# Nanobody variants against a Hymenobacter lipocalin-like protein

The target is a lipocalin-like domain-containing protein from Hymenobacter.

Target sequence: MRNLFTRTVLFALFLATPAALTSCQDPIDCGCTPPPVEPVTSAALTRIATWWLNEASNAGQTTSTDAIKDRYSMQFKPDGTYTQTMLADGTTYAGAWMLMGTDNRILHLTDHKGAAQEYNVDGVNADKLVYRRAGKNNQSDIFSFGATRK

Starting nanobody, numbered sequentially along the chain: QVQLVESGGSLVQPGGSLRLSCAASGRTDSIRLVGWFRQAPGKEREFVAAINWRLGAANYADSAKGRFTLSRDNTKNTVYLQMNSLKPDDTAVYYCAATTKLGFEVGEDSFDYWGQGTQVTVSS

Predicted structure:
Amino acid sequence: MRNLFTRTVLFALFLATPAALTSCQDPIDCGCTPPPVEPVTSAALTRIATWWLNEASNAGQTTSTDAIKDRYSMQFKPDGTYTQTMLADGTTYAGAWMLMGTDNRILHLTDHKGAAQEYNVDGVNADKLVYRRAGKNNQSDIFSFGATRK
Amino acid sequence: QVQLVESGGSLVQPGGSLRLSCAASGRTDSIRLVGWFRQAPGKEREFVAAINWRLGAANYADSAKGRFTLSRDNTKNTVYLQMNSLKPDDTAVYYCAATTKLGFEVGEDSFDYWGQGTQVTVSS
């Protein structure tokens, strides 16, 4: 008879059910707080005087900085023009730009010959501009620009 | 202040062509973009095409690419939408719009000035 009451005390210990598994307290390693998504706007695109191509991915192959073939910079001006500058020799190409599509996610470029190129904008902020287009082998061509030349 | 007047809307047969005009007046030197939008019965107004006023560079919605051409007459402050290979799905009221705001964004909310609209009907 006396041993049955000790089981009741052990039963009360097993009813402690903390739900501690529902929260993430470490922002470094779990991504529980996704990075802020800034709006794509003409102001964000033109705020940085020169966008430097710092990384390019083609067919899953990533090149960086001076390893980038035909590396260039971009200037997007408030008057609707852009300048592309080839970094090897300083040759410039000019054209026109517009933002279109849902949430301005399509960057439309018209070159000096009237040819159009469209890119999907992944994002633009004070430090980075990233856009992409369809490439070979069901891979995207991805162009990552920075506010500083790396 | 900018005023816009559309003209050229008509009834046409499928496969036909139409040319819409948008005449701008007032402070036309402040215009950055002119665009065409359309609204079919029971649908939201949608983007068709836009042109950079100074540079003449044009951009098209997917539904317009290859069939519609947007151009500016430099001497008349007038924008033309040439519509070829018209389909019944192109039936709508077509609106000309302009903006003087900073930026080159072709979303409907970017446009400050609107014309009255012109009806295009493509009968089967």

All structures and outcomes here are computed predictions, and none has been checked by experiment.

## Trial 1: L55N, A57T

In the binder's CDR2, Leu55 rests against target Thr81, while Ala57 grazes target Ala96, Met98 and Thr110. Owing to L55N and A57T, the complex is predicted to weaken sharply. No reliable binding arrangement emerges. A polar amide or an added branch may fit this strand surface poorly.

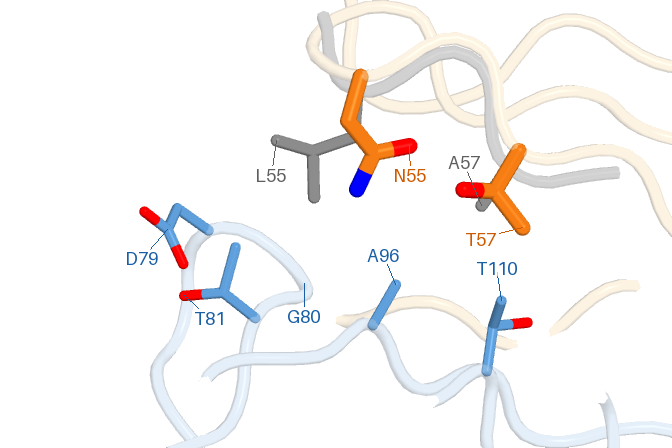
L55N and A57T near target Thr81, Ala96 and Thr110, with old side chains gray, new ones orange and target residues blue. Dashes in these pictures mark polar contacts in a single prediction; the text follows the consensus of the predictions, so the two can differ.

## Trial 2: T100S, F104Y

In CDR3, binder Thr100 has no lasting contact. Binder Phe104 lies against target Asp79, Gly80, Trp97 and Met98, and its backbone hydrogen-bonds to target Ser42 and Leu99. Predicted binding by this variant trails that of the running best. Tyr104 keeps those contacts and adds a hydrogen bond to the Asp79 backbone, so the contacts leave the decline unexplained.

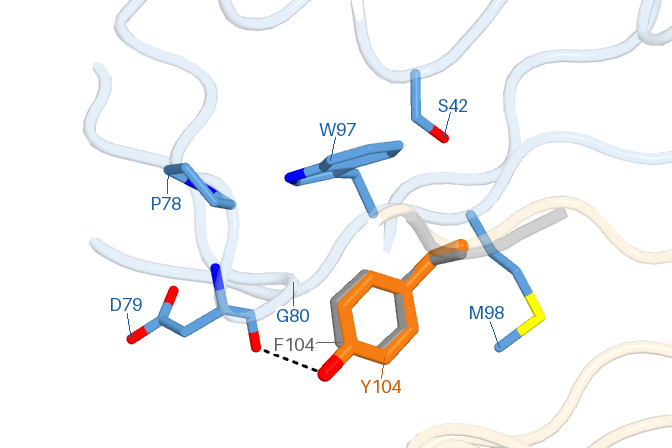
F104Y beside target Asp79, Gly80, Trp97 and Met98.

## Trial 3: L33T, N59I

Binder Leu33, in CDR1, touches target Met98, and binder Asn59, in CDR2, meets target Met100 and His108. Introducing L33T and N59I is expected to leave binding about the same. Thr33 loses Met98, but Ile59 reaches it while keeping the old partners, so the changes may cancel. Neither is kept.

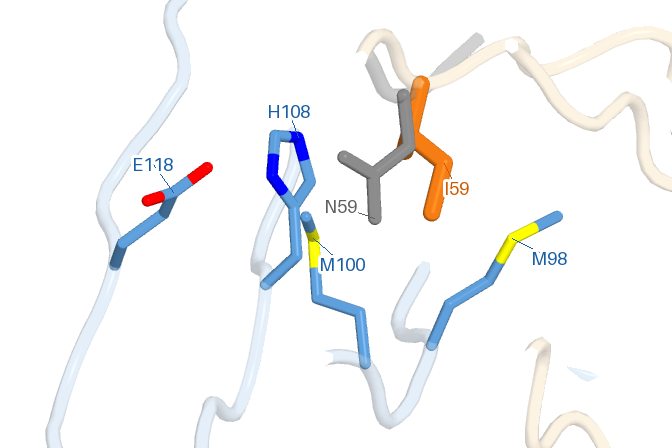
N59I among target Met98, Met100 and His108.

## Trial 4: L55Q, N59Q, E105S

Binder Leu55 contacts target Thr81, and binder Asn59 contacts target Met100 and His108. Binder Glu105, in CDR3, hydrogen-bonds to target Ser42, including its backbone, and leans on target Leu99 and Asn104. In silico, these swaps should greatly lower affinity. The model cannot place the binder reliably. Serine is probably too short to replace glutamate, though either glutamine could also contribute.

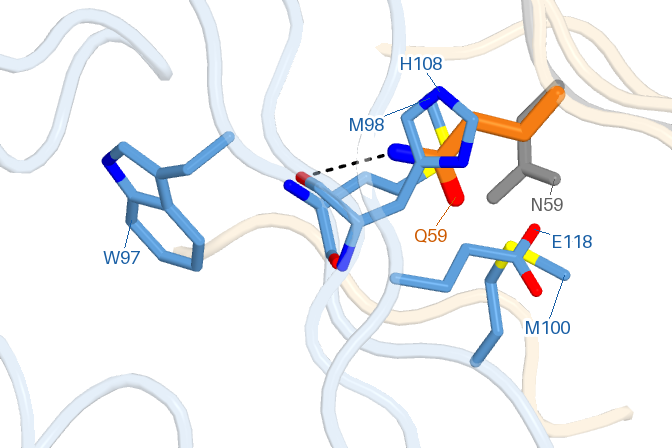
N59Q near target Met98, Met100 and His108.

## Trial 5: G103T, E105G

Binder Gly103 brushes target Ser42, the hydrogen-bond partner of binder Glu105. Once G103T and E105G are adopted, the binder is predicted to bind far more loosely. Its placement becomes uncertain. Glycine cannot supply the glutamate's side-chain bonds, and threonine may restrict a bend that Gly103 allows.

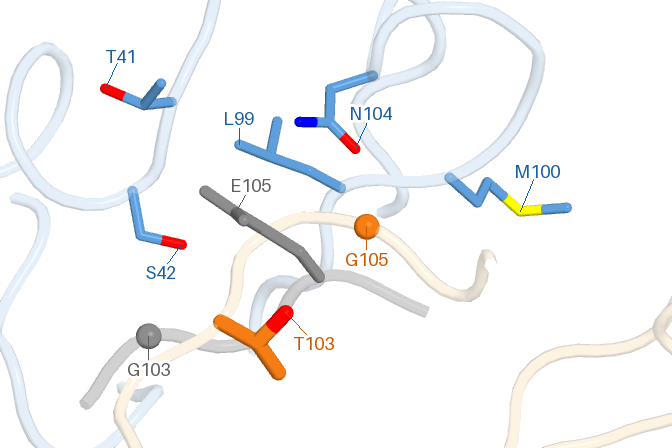
E105G and G103T laid onto the earlier pose, near target Ser42, Leu99 and Asn104.

## Trial 6: N52H, T99S, F104Y

Binder Asn52, in CDR2, only skims target Asp79, Gly80 and Met98. Binder Thr99 has no steady partner, and binder Phe104 sits against that same patch and target Trp97. Owing to these swaps, the modelled complex strengthens, and the variant becomes the running best.

His52 settles against Gly80, and Tyr104 again bonds to the Asp79 backbone. Since F104Y also appears in the weaker trial 2, its companions seem to matter, plausibly through histidine's closer fit.

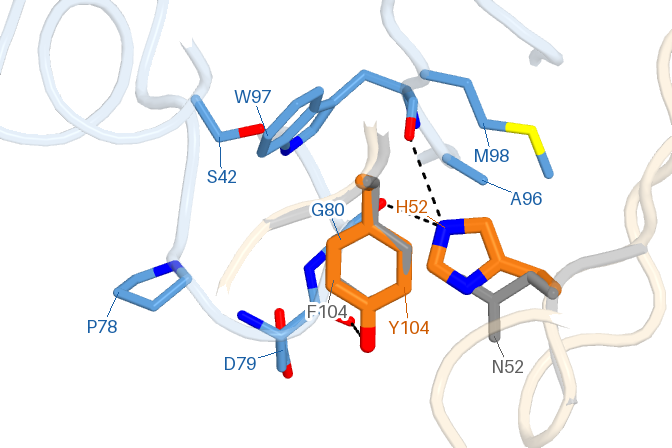
F104Y and N52H around target Asp79, Gly80 and Met98.

## Trial 7: H52N, R54K, T100S

Binder His52 touches target Gly80, binder Arg54 now forms a salt bridge with target Asp79, and binder Thr100 has no steady contact. Computed binding by this variant falls short of the running best. Asn52 returns to a glancing contact, and Lys54 loses the bridge despite keeping the charge. Either could matter, as could T100S, which is shared with trial 2 and might alter CDR3's shape.

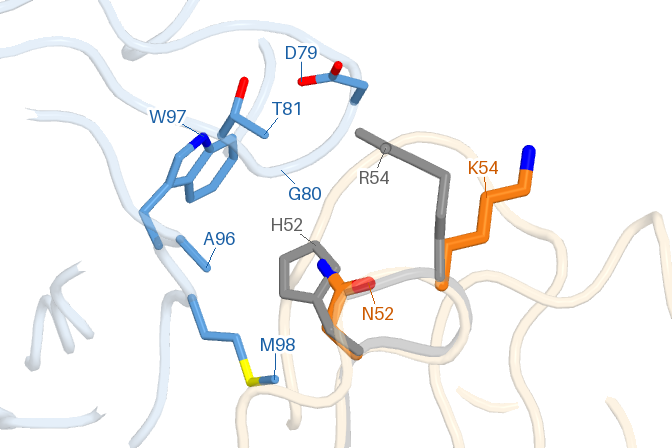
H52N and R54K near target Asp79, Gly80 and Met98.

## Trial 8: L33T, I51T

Binder Leu33 contacts target Met98, which binder Ile51 in CDR2 only grazes. Introducing L33T and I51T is predicted to lower binding severely. No dependable pose results. L33T is tolerated alongside Ile59 in trial 3, so suspicion falls on the pairing or on I51T, which may disturb the nanobody's hydrophobic core.

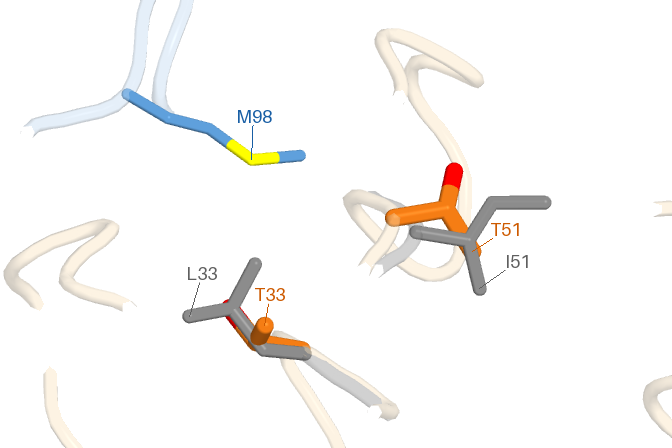
L33T and I51T laid onto the earlier pose, with target Met98.

## Trial 9: A58P, S110R

Binder Ala58, in CDR2, lightly touches target His108 and Thr110, while binder Ser110, in CDR3, has no lasting contact. In silico, A58P with S110R should raise affinity, and both are carried forward. The Pro58 backbone hydrogen-bonds to His108, perhaps because the ring holds its carbonyl in position. Arg110 finds no steady partner, though an indirect contribution remains possible.

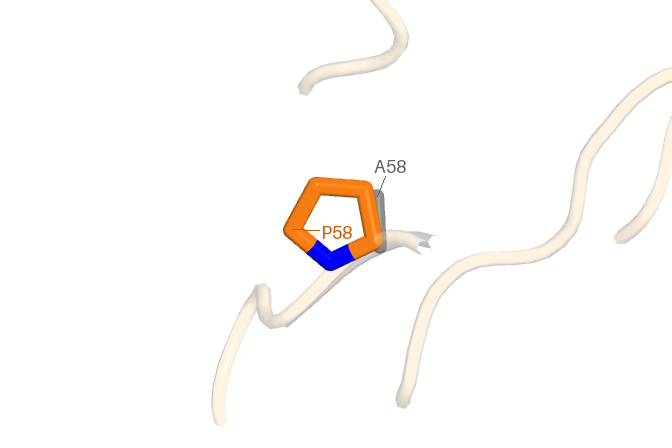
A58P, with no target residue close enough to be drawn.

## Trial 10: G103N, V106H

Binder Gly103 skims target Ser42. Binder Val106, in CDR3, pairs backbone to backbone with target Leu99 and rests on target Met100. Once these swaps are adopted, the binder is expected to hold the target much more loosely. The model finds no convincing placement. A larger, polar histidine may upset the backbone pairing, or the loop may need its glycine.

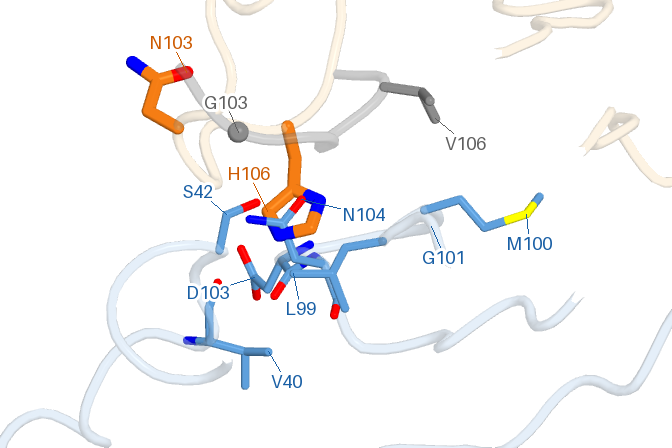
V106H and G103N laid onto the earlier pose, near target Ser42, Leu99 and Met100.

## Trial 11: L55F, Y104W

Binder Leu55 now touches target Thr81 and Ala96. Binder Tyr104 lies against target Asp79, Gly80 and Trp97 and bonds to the Asp79 backbone. Owing to L55F and Y104W, the complex is predicted to weaken. Phe55 makes no steady contact, Trp104 bonds to the backbone of target Pro78 instead, and the binder's Arg54 salt bridge disappears. The larger side chains may fit this surface less well.

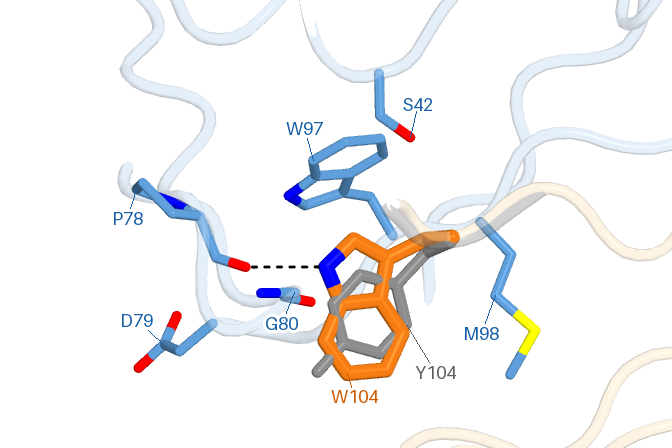
Y104W beside target Pro78, Asp79, Gly80 and Trp97.

## Trial 12: L33T, Y104L

Binder Leu33 meets target Met98, and binder Tyr104 hydrogen-bonds to target Ser42, Asp79 and Leu99. Predicted binding by this variant lags far behind the running best. Thr33 still touches Met98. Leu104 keeps the Leu99 pairing but loses Ser42, Asp79 and target Trp97, and new contacts from its CDR3 neighbors do not compensate. Hydrophobicity alone seems insufficient at this position.

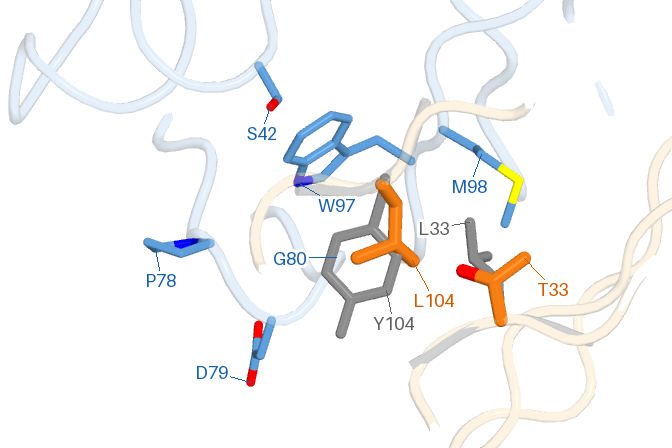
Y104L and L33T near target Gly80, Trp97 and Met98.

## Trial 13: G103Q, Y104S, E105Q

Binder Gly103 brushes target Ser42, while binder Tyr104 and Glu105 both engage Ser42 and target Leu99. Introducing these swaps is expected to lower binding drastically. The binder adopts a different pose, with Gln103 grazing target Pro36 and Val37 and neither Ser104 nor Gln105 holding a contact. This stretch of CDR3 probably anchors the original orientation.

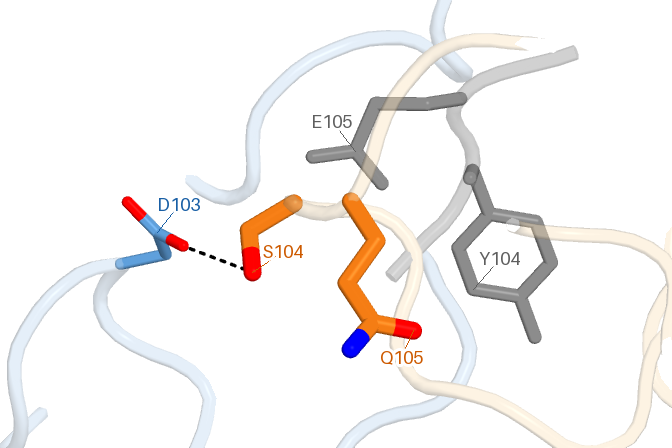
Y104S and E105Q with the old binder laid onto the new pose, showing target Asp103.

## Trial 14: L33I, L55A

Binder Leu33 rests on target Met98, and binder Leu55 on target Thr81 and Ala96. In silico, L33I with L55A should raise affinity, giving a new running best.

Ile33 keeps Met98, while Ala55 only skims Ala96. Binder His52 gains contact with Met98 and a hydrogen bond to the backbone of target Gly80. The smaller alanine may let CDR2 settle closer, although neither swap is tested alone. The binder's Arg54 salt bridge is lost, so it appears dispensable.

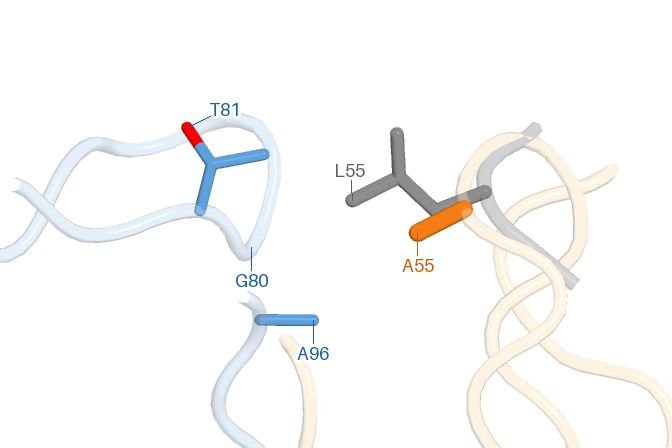
L55A near target Gly80, Thr81 and Ala96.

## Trial 15: A57G, E105I

Binder Ala57 now sits against target Thr110, and binder Glu105 bonds to target Ser42 while touching target Leu99 and Asn104. Once A57G and E105I are adopted, the binder is predicted to bind much more weakly. No trustworthy pose emerges. Isoleucine's side chain cannot hydrogen-bond, and glycine removes a methyl contact and may loosen CDR2.

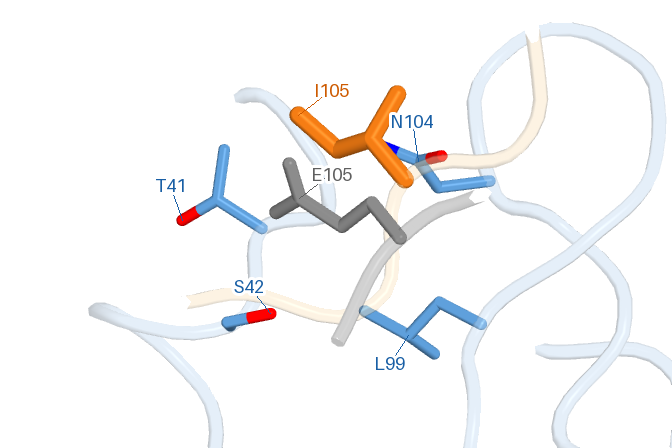
E105I laid onto the earlier pose, near target Ser42, Leu99 and Asn104.

## Trial 16: H52R, D109S, R110S

Binder His52 bonds to the backbone of target Asp79 and Gly80 and touches target Met98. Binder Asp109 and Arg110, in CDR3, have no steady target partners. Owing to these swaps, the modelled complex weakens greatly. The binder has no clear placement. Arginine may be too long for the histidine's site, or the serines may reshape CDR3.

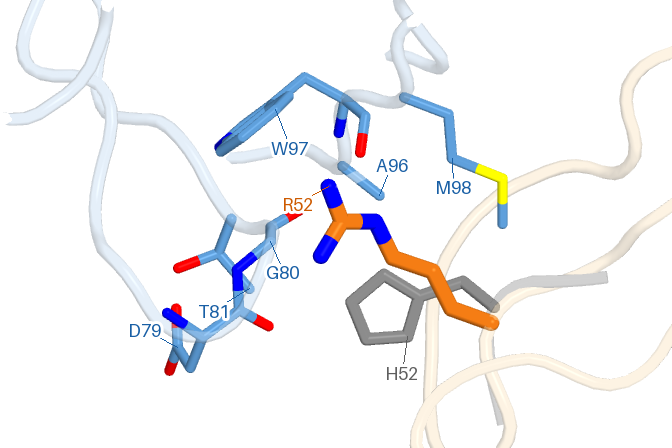
H52R laid onto the earlier pose, near target Asp79, Gly80 and Met98.

## Trial 17: H52N, Y104N, D109G

Binder His52 and Tyr104 both contact target Asp79, Gly80 and Met98, while binder Asp109 has no lasting contact. Computed binding by this variant falls far below the running best. Asn52 keeps only its bond to the Asp79 backbone. Asn104 retains its backbone bonds and gains one to target Trp97, but loses Asp79. Small amides probably cover this patch less well than rings, though Gly109 could also unsettle the loop.

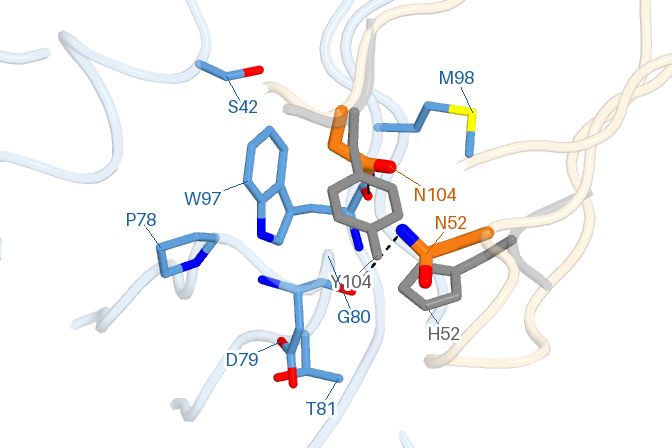
Y104N and H52N around target Asp79, Gly80, Trp97 and Met98.

## The final design and what the target wants

The best design comes from trial 14 and carries L33I, N52H, L55A, A58P, T99S, F104Y and S110R. Its interface is modelled with confidence, and its predicted binding is far better than the start's.

Final sequence: QVQLVESGGSLVQPGGSLRLSCAASGRTDSIRIVGWFRQAPGKEREFVAAIHWRAGAPNYADSAKGRFTLSRDNTKNTVYLQMNSLKPDDTAVYYCAASTKLGYEVGEDRFDYWGQGTQVTVSS

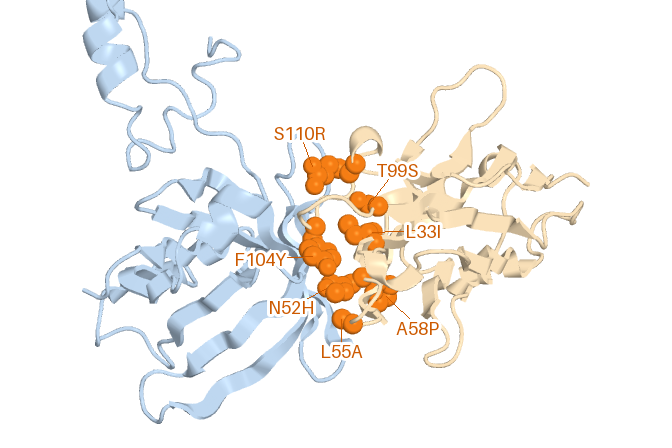
The final complex, with the target pale blue, the binder pale orange and side chains that differ from the start as orange spheres.

The predictions favor a CDR3 that pairs with the backbone of target Leu99 through binder positions 104 and 106. They prefer a tyrosine-sized aromatic at 104 over target Gly80 and Trp97, glutamate at 105 for target Ser42, and valine at 106 against target Met100.

Elsewhere on the binder, they favor His52 against the target's Asp79–Gly80 backbone, hydrophobic Ile33 on target Met98, small alanines at 55 and 57, and Pro58 and Asn59 by target His108. Binder Arg32 bonds to the backbone of target Pro78, and framework Lys65 forms a salt bridge with target Glu118, though neither is varied.

Every variant that replaces binder Gly103, Glu105 or Val106, removes the ring at 104, or puts an amide at 55 is predicted to bind far worse. Those swaps all come in combinations, so individual blame is uncertain, but the predictions favor avoiding them.